# Fitting a minibinder to an archaeal HAD-superfamily hydrolase

A loop leucine was the most distinctive residue of this site, with three helices of the starting minibinder converging on it. It belonged to the target, a HAD-superfamily hydrolase from Archaea.

Target sequence: MPGTKLIIFDLDGTVNDSSPGIMHCYRRTAESYGVADVSEDAIRAGLCGPFFDNIMKILGLPAEKVPDAIHRYTEFYVKEGQSMARLFDGAAETIKELKNRGYKLGIATLMADLYAKGTLKNYGMLSLFDTVHGASLEVPLTKKDLLEMCLEDLGVGPEECVLVGDGIDDHLAAKELGIPFIGATYGYQVDREYCEKNDSRYVNKISDLLRMFQ

Starting binder: SEEEKEELEEKAEEVFEEFEDLMEEYGLEDYAEAFIEWLELMIEQLDDEDAKEILDELQKFIDFLKENNFTPEYVKNKLKERLDVVTGIHS

Here is the predicted structure of the unmutated complex.
């Protein structure tokens, strides 16, 4: 795509695949309550927030039981689920190649900022990104705020940037800022139908970006 | 560094206790316990400097709630938002 200087990625659902661990922990939590036949569609929908509502919906629990369910989920996540996360196929290679082609790279994620940076560091990928912004426990930040921080860090305009993301909130934030959006249909939320209805480009695997950003 | 770790552990205990006491006033003690579990997981994976920064962010959230006379439902919703942040399961 001509004129692009900065490529911003969402983290989970776009670069990092947390879904095996998250889905495993929903299933383990359901088992611990004796809940049979949990809907796979509901579990998959639980890859996106709100986490509190996901627990109620997936497990069929009233609100007063949610803290206990979160506790059980957390124990399963610590012991089992966290280690199941992996990069999407081709993510590391694609991002390295985009950097070698001279693009600036960014991360904008609603995950906690320091935890997102730690995740990237553990993959050996943090240094590939020229700007990284995640959420705060102090100040409520939107996806739009995080994208604006990325643009400000590098002194680029919205028309010189693209956002690659798998979320509807990614698309809406990019639209508000006039940033072109590319849907990651291999992720958690947006699919081909969504992207086509909204006149957005999309990729079915992250390595497809190499044909778009020569 | 051992002295710094002990200071960090004392700070965490103080901040978590203050947070739990505040949430108890709102009837949200069970939610607070669940949230603290996630923070402890996150802190264990961070170096001391980053862990201190997370605790400072939580302290500022506590101060914000104390400086305002919010309803329990408002506070519950603000805690739910922070659960999405620490779990990485967000909208």
């Amino acid at each position: 795509m001509p004129g692009t200087k900065l490529i911003i990625f969402d983290l989970d659902g776009t670069v990092n695949d947390s879904s095996p661990g998250i889905m495993h922990c929903y299933r383990r939590t359901a088992e611990s309550y004796g809940v049979a036949d949990v809907s796979e569609d509901a579990i998959r929908a639980g890859l996106c927030g709100p986490f509190f509502d996901n627990i109620m919906k997936i497990l069929g629990l009233p609100a007063e039981k949610v803290p206990d369910a979160i506790h059980r989920y957390t124990e399963f996540y610590v012991k089992e689920g966290q280690s199941m996360a992996r990069l999407f196929d081709g993510a590391a290679e694609t991002i390295k190649e985009l950097k070698n082609r001279g693009y600036k790279l960014g991360i904008a994620t609603l995950m906690a900022d320091l935890y997102a940076k730690g995740t990237l560091k553990n993959y050996g990928m943090l240094s590939l990104f020229d700007t990284v912004h995640g959420a705060s426990l102090e100040v409520p930040l939107t996806k739009k705020d995080l994208l604006e921080m990325c643009l400000e860090d590098l002194g680029v305009g919205p028309e010189e940037c693209v956002l690659v993301g798998d979320g509807i909130d990614d698309h809406l934030a990019a639209k508000e800022l006039g940033i072109p959006f590319i849907g990651a249909t291999y992720g958690y939320q947006v699919d081909r139908e969504y992207c086509e209805k909204n006149d957005s480009r999309y990729v079915n695997k992250i390595s497809d970006l190499l044909r778009m950003f020569q | 560094s051992e002295e710094e770790k002990e200071e960090l552990e004392e700070k965490a205990e103080e901040v978590f206790e203050e947070f739990e006491d505040l949430m108890e006033e709102y009837g949200l003690e069970d939610y607070a316990e669940a949230f603290i579990e996630w923070l402890e997981l996150m802190i264990e994976q961070l170096d001391d400097e980053d862990a201190k920064e997370i605790l400072d962010e939580l302290q500022k959230f506590i101060d914000f709630l104390k400086e305002n006379n919010f309803t329990p439902e408002y506070v519950k919703n603000k805690l739910k938002e922070r659960l999405d942040v620490v779990t990485g399961i967000h909208s």

That leucine was Leu137. Elsewhere, the target offered the aromatic pair Phe51 and Phe52 and a helical face running from Pro67 to Gln82. All structures and binding effects described here were computed, not measured.

## Candidate 1

Per the predictions, serine in place of Asp30 appeared to be neutral. Both side chains rested against target Pro67 from the binder's second helix, suggesting that this contact needed no charge. The starting design remained the running best.

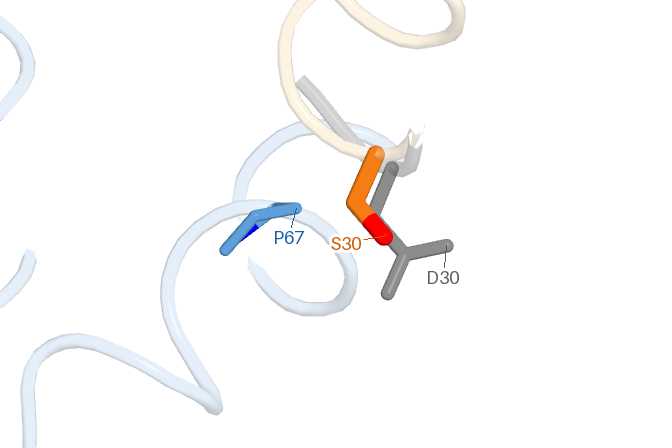
Serine (orange) in place of Asp30 (gray), with target Pro67 (blue). Here and below, any dashes link polar atoms that lie close in one sampled model; some don't hold up in repeat predictions, and the text doesn't count them.

## Candidate 2

With leucine in place of Glu53 and asparagine in place of Leu83, predicted binding went down. Position 53, in the third helix, still touched target Leu114. In the fourth helix, Leu83 had grazed target Ile70, whereas asparagine lay against target Phe52. A polar amide may have suited those oily surroundings poorly, but neither mutation was tested alone. Both were dropped.

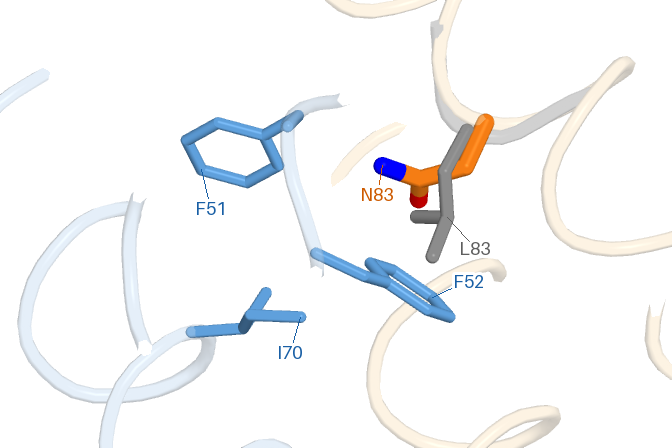
Asparagine in place of Leu83, with target Phe51, Phe52 and Ile70.

## Candidate 3

When glutamine was put in place of Trp38, predicted affinity rose. The second-helix tryptophan had leaned on target Tyr73, Thr74 and Tyr77; glutamine kept only the packing and hydrogen bond with Thr74. Meanwhile, binder Leu83 settled against target Phe51. Removing the bulky ring perhaps let the binder seat better while preserving the polar link. This became the running best.

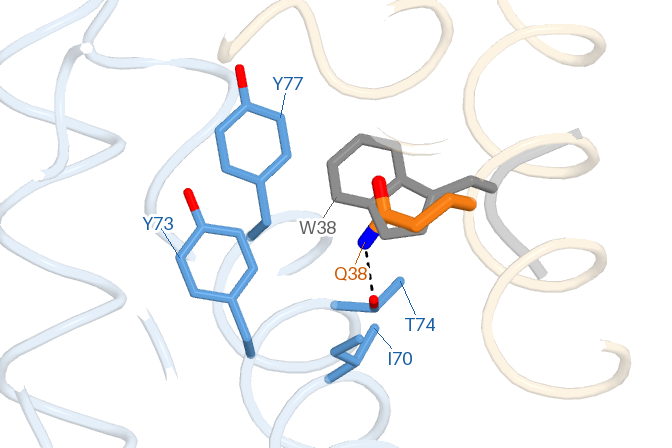
Glutamine in place of Trp38, with target Ile70, Tyr73, Thr74 and Tyr77.

## Candidate 4

As modelled, threonine in place of Glu37 appeared to compromise binding. This second-helix position kept its hydrogen bond to target His71 and its packing on His71 and Thr74, and it shed a negative charge near target Glu75. The contacts did not explain the loss, and glutamate stayed.

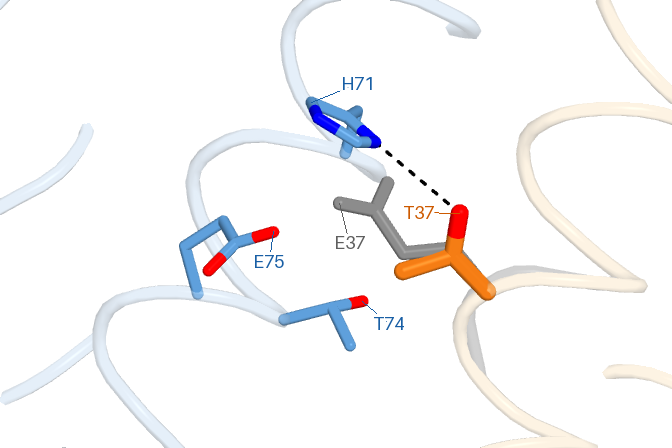
Threonine in place of Glu37, with target His71, Thr74 and Glu75.

## Candidate 5

With methionine in place of Leu83, computed binding stayed put. Leucine touched target Phe51, and the longer, flexible methionine also reached Phe52 and Ile70. Wider hydrophobic contact brought no evident benefit, so leucine was retained.

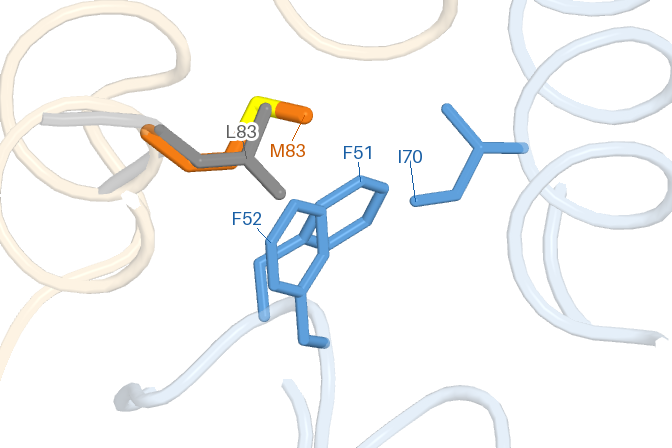
Methionine in place of Leu83, with target Phe51, Phe52 and Ile70.

## Candidate 6

When the second helix received leucine in place of Tyr31 and valine in place of Met42, predicted affinity rose. Leucine kept the packing against target Phe52 and Pro67 but lacked tyrosine's hydrogen bond to the target's Ala63 backbone. Valine stayed on target Tyr115 without reaching Ala112 as methionine had.

Binder Phe35, Leu39 and Ile54 now closed on target Leu137, and binder Glu37 no longer sat near the like charge of target Glu75. The smaller side chains may have allowed a snugger fit around Leu137, though neither could be credited alone. Both joined Gln38 in the running best.

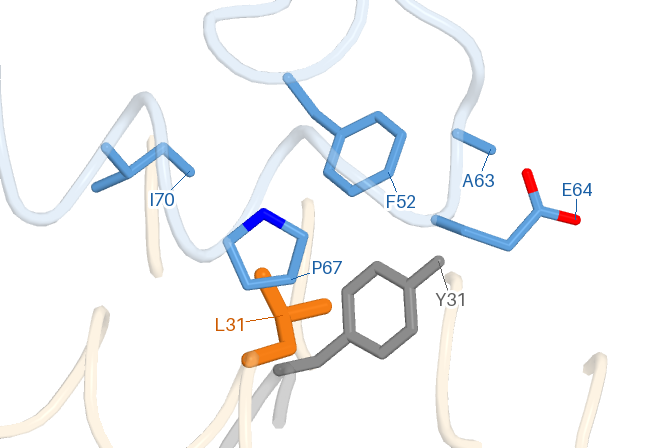
Leucine in place of Tyr31, with target Phe52, Ala63 and Pro67.

## Candidate 7

Per the calculations, alanine in place of Lys60 appeared to be neutral. Alanine still touched target Glu138 from the third helix but could not form lysine's salt bridge. That ion pair probably contributed little, as often happens where water competes for the charges. The running best was unchanged.

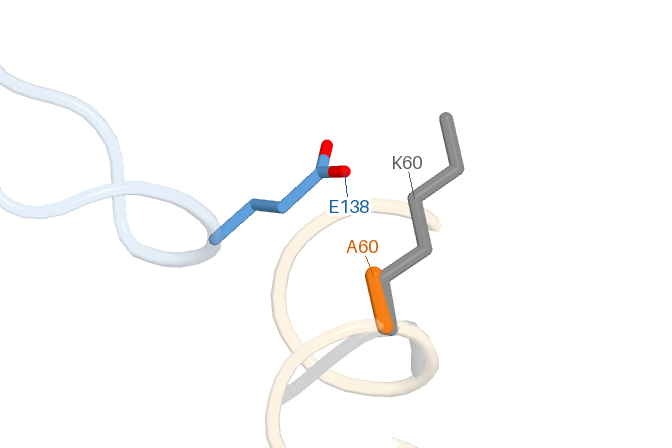
Alanine in place of Lys60, with target Glu138.

## Candidate 8

With glutamine in place of Glu57 and proline in place of Ser91, predicted binding stayed level. In the third helix, glutamine preserved both the packing on target Leu137 and the hydrogen bond to its backbone, so the charge seemed dispensable. At the binder's tip, proline only brushed target Gly49, Leu110 and Asp169, as serine had. Neither was kept.

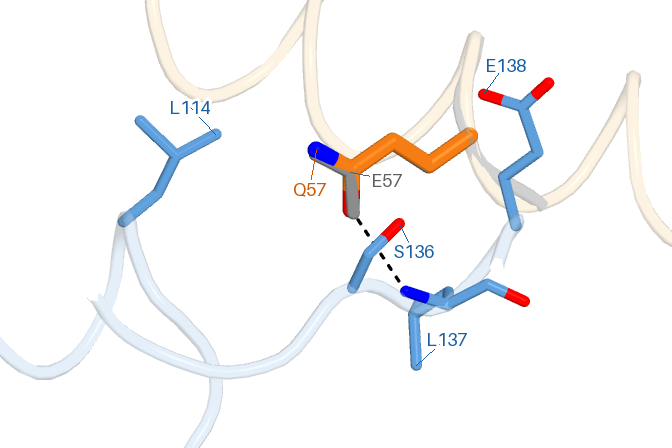
Glutamine in place of Glu57, with target Leu114, Ser136, Leu137 and Glu138.

## Candidate 9

When histidine went in place of Glu37, modelled affinity held. Histidine still lay against target His71, added packing on Thr74 and Glu75, and moved its hydrogen bond from His71 to Glu75. The exchange of polar partners may have roughly balanced out, and it was not carried forward.

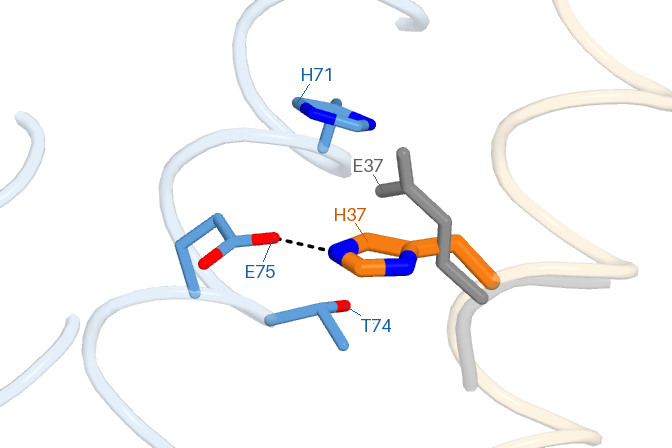
Histidine in place of Glu37, with target His71, Thr74 and Glu75.

## Candidate 10

In the predictions, phenylalanine in place of Asp47 appeared to make little difference. The aspartate, in the loop between the second and third helices, had scarcely reached target Lys121, while the ring lay against it. Covering a flexible lysine presumably offered little reward, and aspartate stayed.

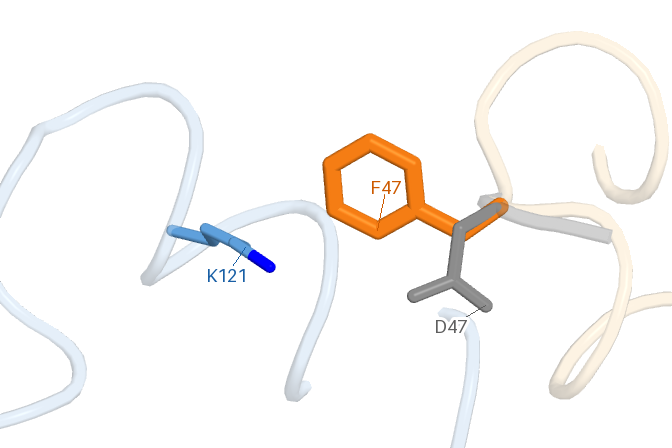
Phenylalanine in place of Asp47, with target Lys121.

## Candidate 11

With valine in place of Leu41 and phenylalanine in place of Asp84, predicted binding went down sharply. In the second helix, valine traded leucine's contacts with target Thr74 and Val78 for Tyr77. In the fourth, phenylalanine spread over target Gly49, Pro50 and Leu110 but forfeited aspartate's hydrogen bond to the Phe51 backbone.

Binder Glu57 and Val86 also lost their packing on target Leu137, as did binder Ile89 on target Cys48. A bulky ring replacing a backbone partner could have unsettled the interface, although the pairing left the cause uncertain. Both mutations were discarded.

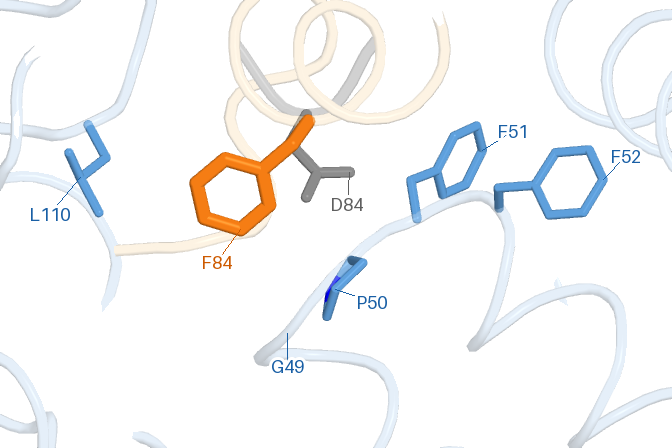
Phenylalanine in place of Asp84, with target Gly49, Pro50, Phe51 and Leu110.

## Candidate 12

When the binder took aspartate in place of Glu53 and isoleucine in place of Lys80, computed affinity held. The shorter acid nearly lost touch with target Leu114, while isoleucine kept lysine's fourth-helix contact with target Phe52. Either hydrocarbon chain apparently sufficed against that ring. Neither mutation was adopted.

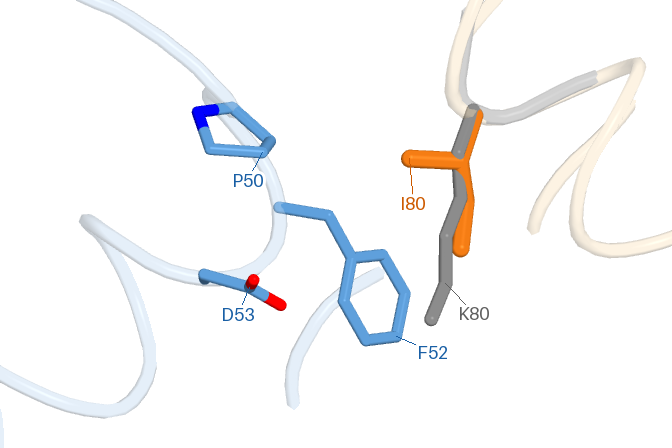
Isoleucine in place of Lys80, with target Pro50, Phe52 and Asp53.

## Candidate 13

As modelled, alanine in place of Leu83 appeared to weaken binding. Its methyl group touched target Phe52 but gave up leucine's contact with Phe51. Alongside the methionine and asparagine results, this suggested that position 83 needed a hydrophobic side chain long enough to reach Phe51. Leucine remained.

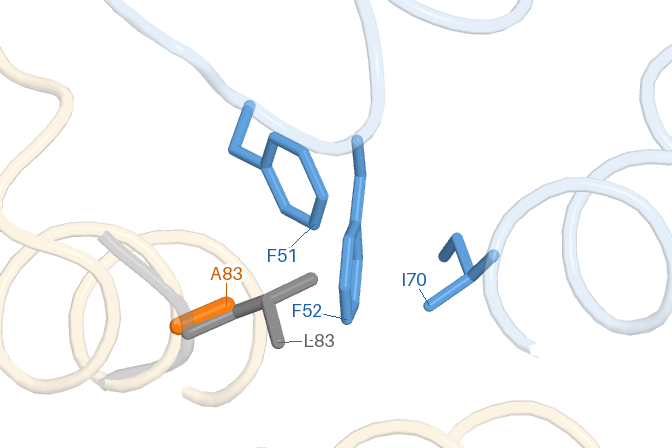
Alanine in place of Leu83, with target Phe51, Phe52 and Ile70.

## Candidate 14

With glycine in place of His90, expected binding stayed put. In the binder's tail, histidine had rested on target Leu110 and Met111, with a backbone hydrogen bond to Gly49; glycine made only glancing contacts. A new salt bridge between binder Lys80 and target Asp53 may have compensated, or position 90 may have mattered little. Histidine was retained.

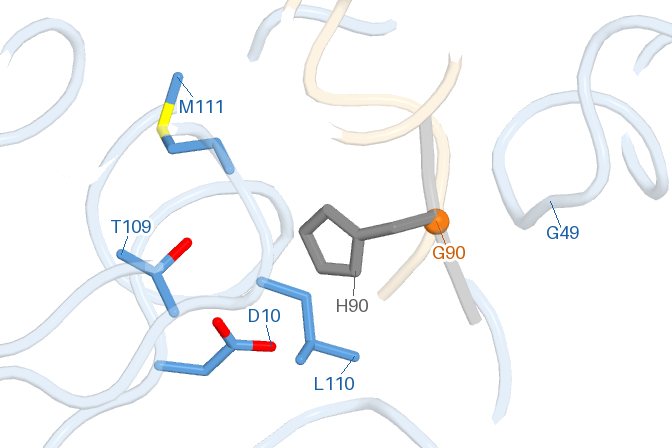
Glycine in place of His90, with target Gly49, Leu110 and Met111.

## Candidate 15

When glutamate went in place of Leu83 and leucine in place of Val85, predicted affinity fell steeply. Leu83 had covered target Phe51, while Val85 had nestled among target Ala112, Ala135 and Leu137, bonding backbone to backbone with Ala112. The mutant could not be placed reliably on the target, so its contacts were unknown. A buried charge, crowding at position 85, or both were plausible causes. The pair was rejected.

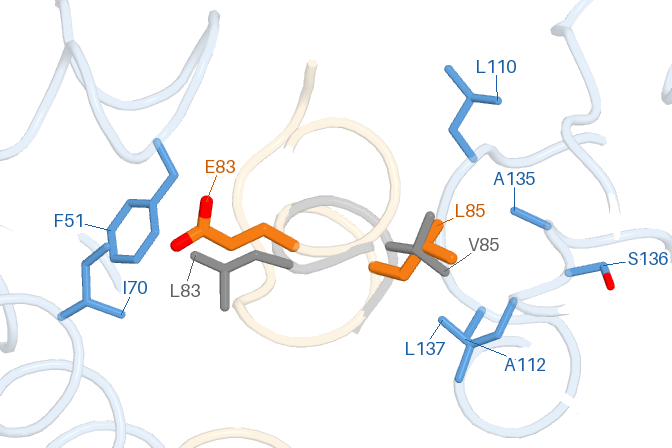
Leucine in place of Val85 and glutamate in place of Leu83, with target Phe51, Ala112, Ala135 and Leu137.

## Candidate 16

Per the predictions, arginine in place of Lys60 appeared to be neutral. It reproduced lysine's packing and salt bridge with target Glu138. Since alanine had fared similarly, this position seemed tolerant in both size and charge. Lysine stayed.

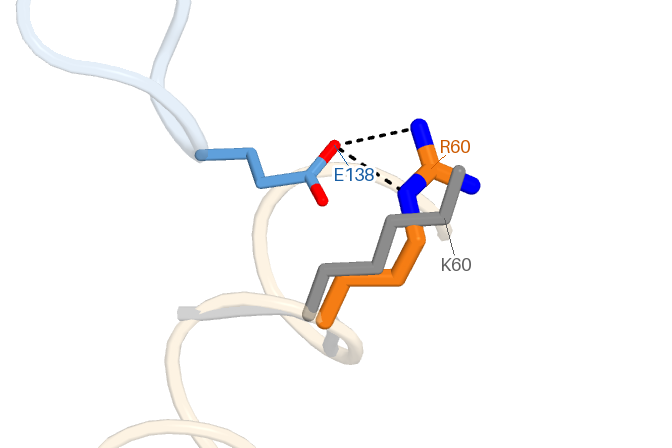
Arginine in place of Lys60, with target Glu138.

## Candidate 17

With leucine in place of Asp30 and asparagine in place of Gln45, modelled binding stayed about the same. Leucine touched target Pro67, as aspartate and serine had. Late in the second helix, asparagine formed a hydrogen bond to target Gln82, which glutamine had only skimmed in the running best. That bond perhaps merely replaced one to water. Neither mutation was kept.

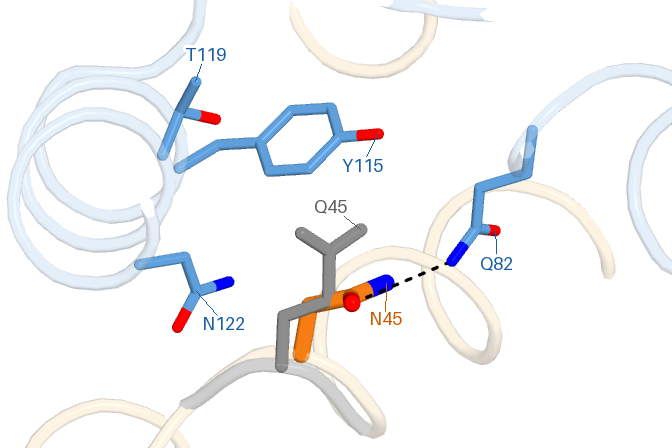
Asparagine in place of Gln45, with target Gln82, Tyr115, Thr119 and Asn122.

## Candidate 18

When valine was put in place of Leu41 and threonine in place of Asp47, predicted affinity held. Valine again exchanged target Thr74 and Val78 for Tyr77, and threonine lost aspartate's faint contact with target Lys121. Neither was adopted, but the tolerance of valine here pointed to binder Phe84 as the likelier problem in candidate 11.

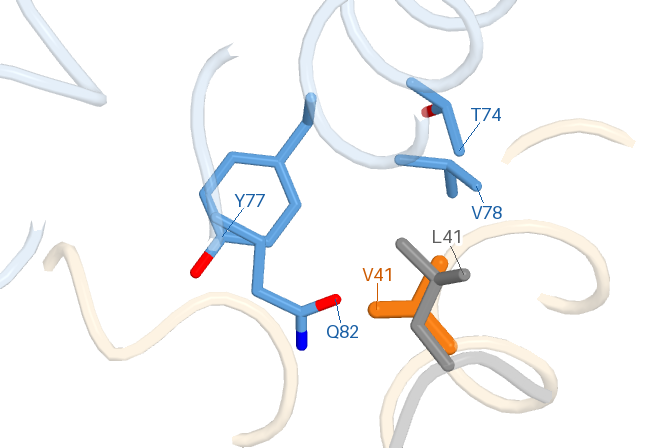
Valine in place of Leu41, with target Thr74, Tyr77 and Val78.

## What this target wanted from a binder

The best design overall was candidate 6, carrying leucine in place of Tyr31, glutamine in place of Trp38 and valine in place of Met42. It was predicted to bind far better than the starting design, and its interface was modelled with confidence.

Final binder: SEEEKEELEEKAEEVFEEFEDLMEEYGLEDLAEAFIEQLELVIEQLDDEDAKEILDELQKFIDFLKENNFTPEYVKNKLKERLDVVTGIHS

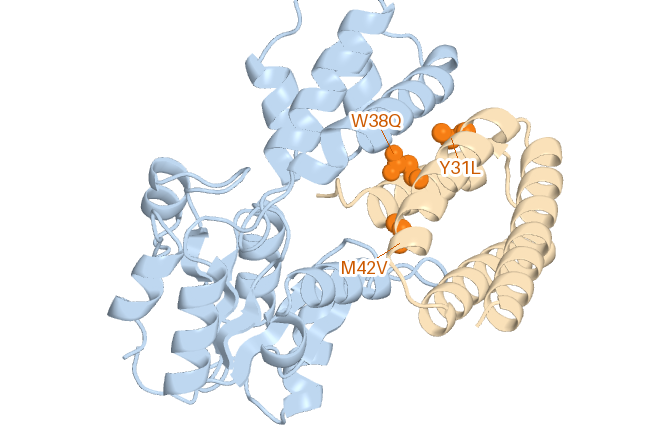
The final complex, with the target in pale blue, the binder in pale orange and the mutated side chains as orange spheres.

Along the binder's second helix, the predictions favored trimming large side chains while keeping their useful chemistry. That meant a hydrogen-bonding glutamine at 38 facing target Thr74 and, as a pair, modest aliphatic residues at 31 and 42. In that arrangement, binder Phe35, Leu39, Ile54, Val85 and Val86 formed a hydrophobic cluster around target Leu137.

The fourth helix appeared least forgiving. There the predictions favored leucine or methionine at 83 against target Phe51. On the weaker evidence of paired mutations, they also favored aspartate at 84 for its bond to the target backbone, and compact valine at 85. Binder positions 30, 47, 60 and 90 accepted quite different side chains, and extra contacts alone did not guarantee a predicted gain.

The predictions argued against alanine at 83 and threonine at 37, where glutamate or histidine served better. More tentatively, they disfavored a polar or charged residue at 83, an aromatic ring at 84 and added bulk at 85.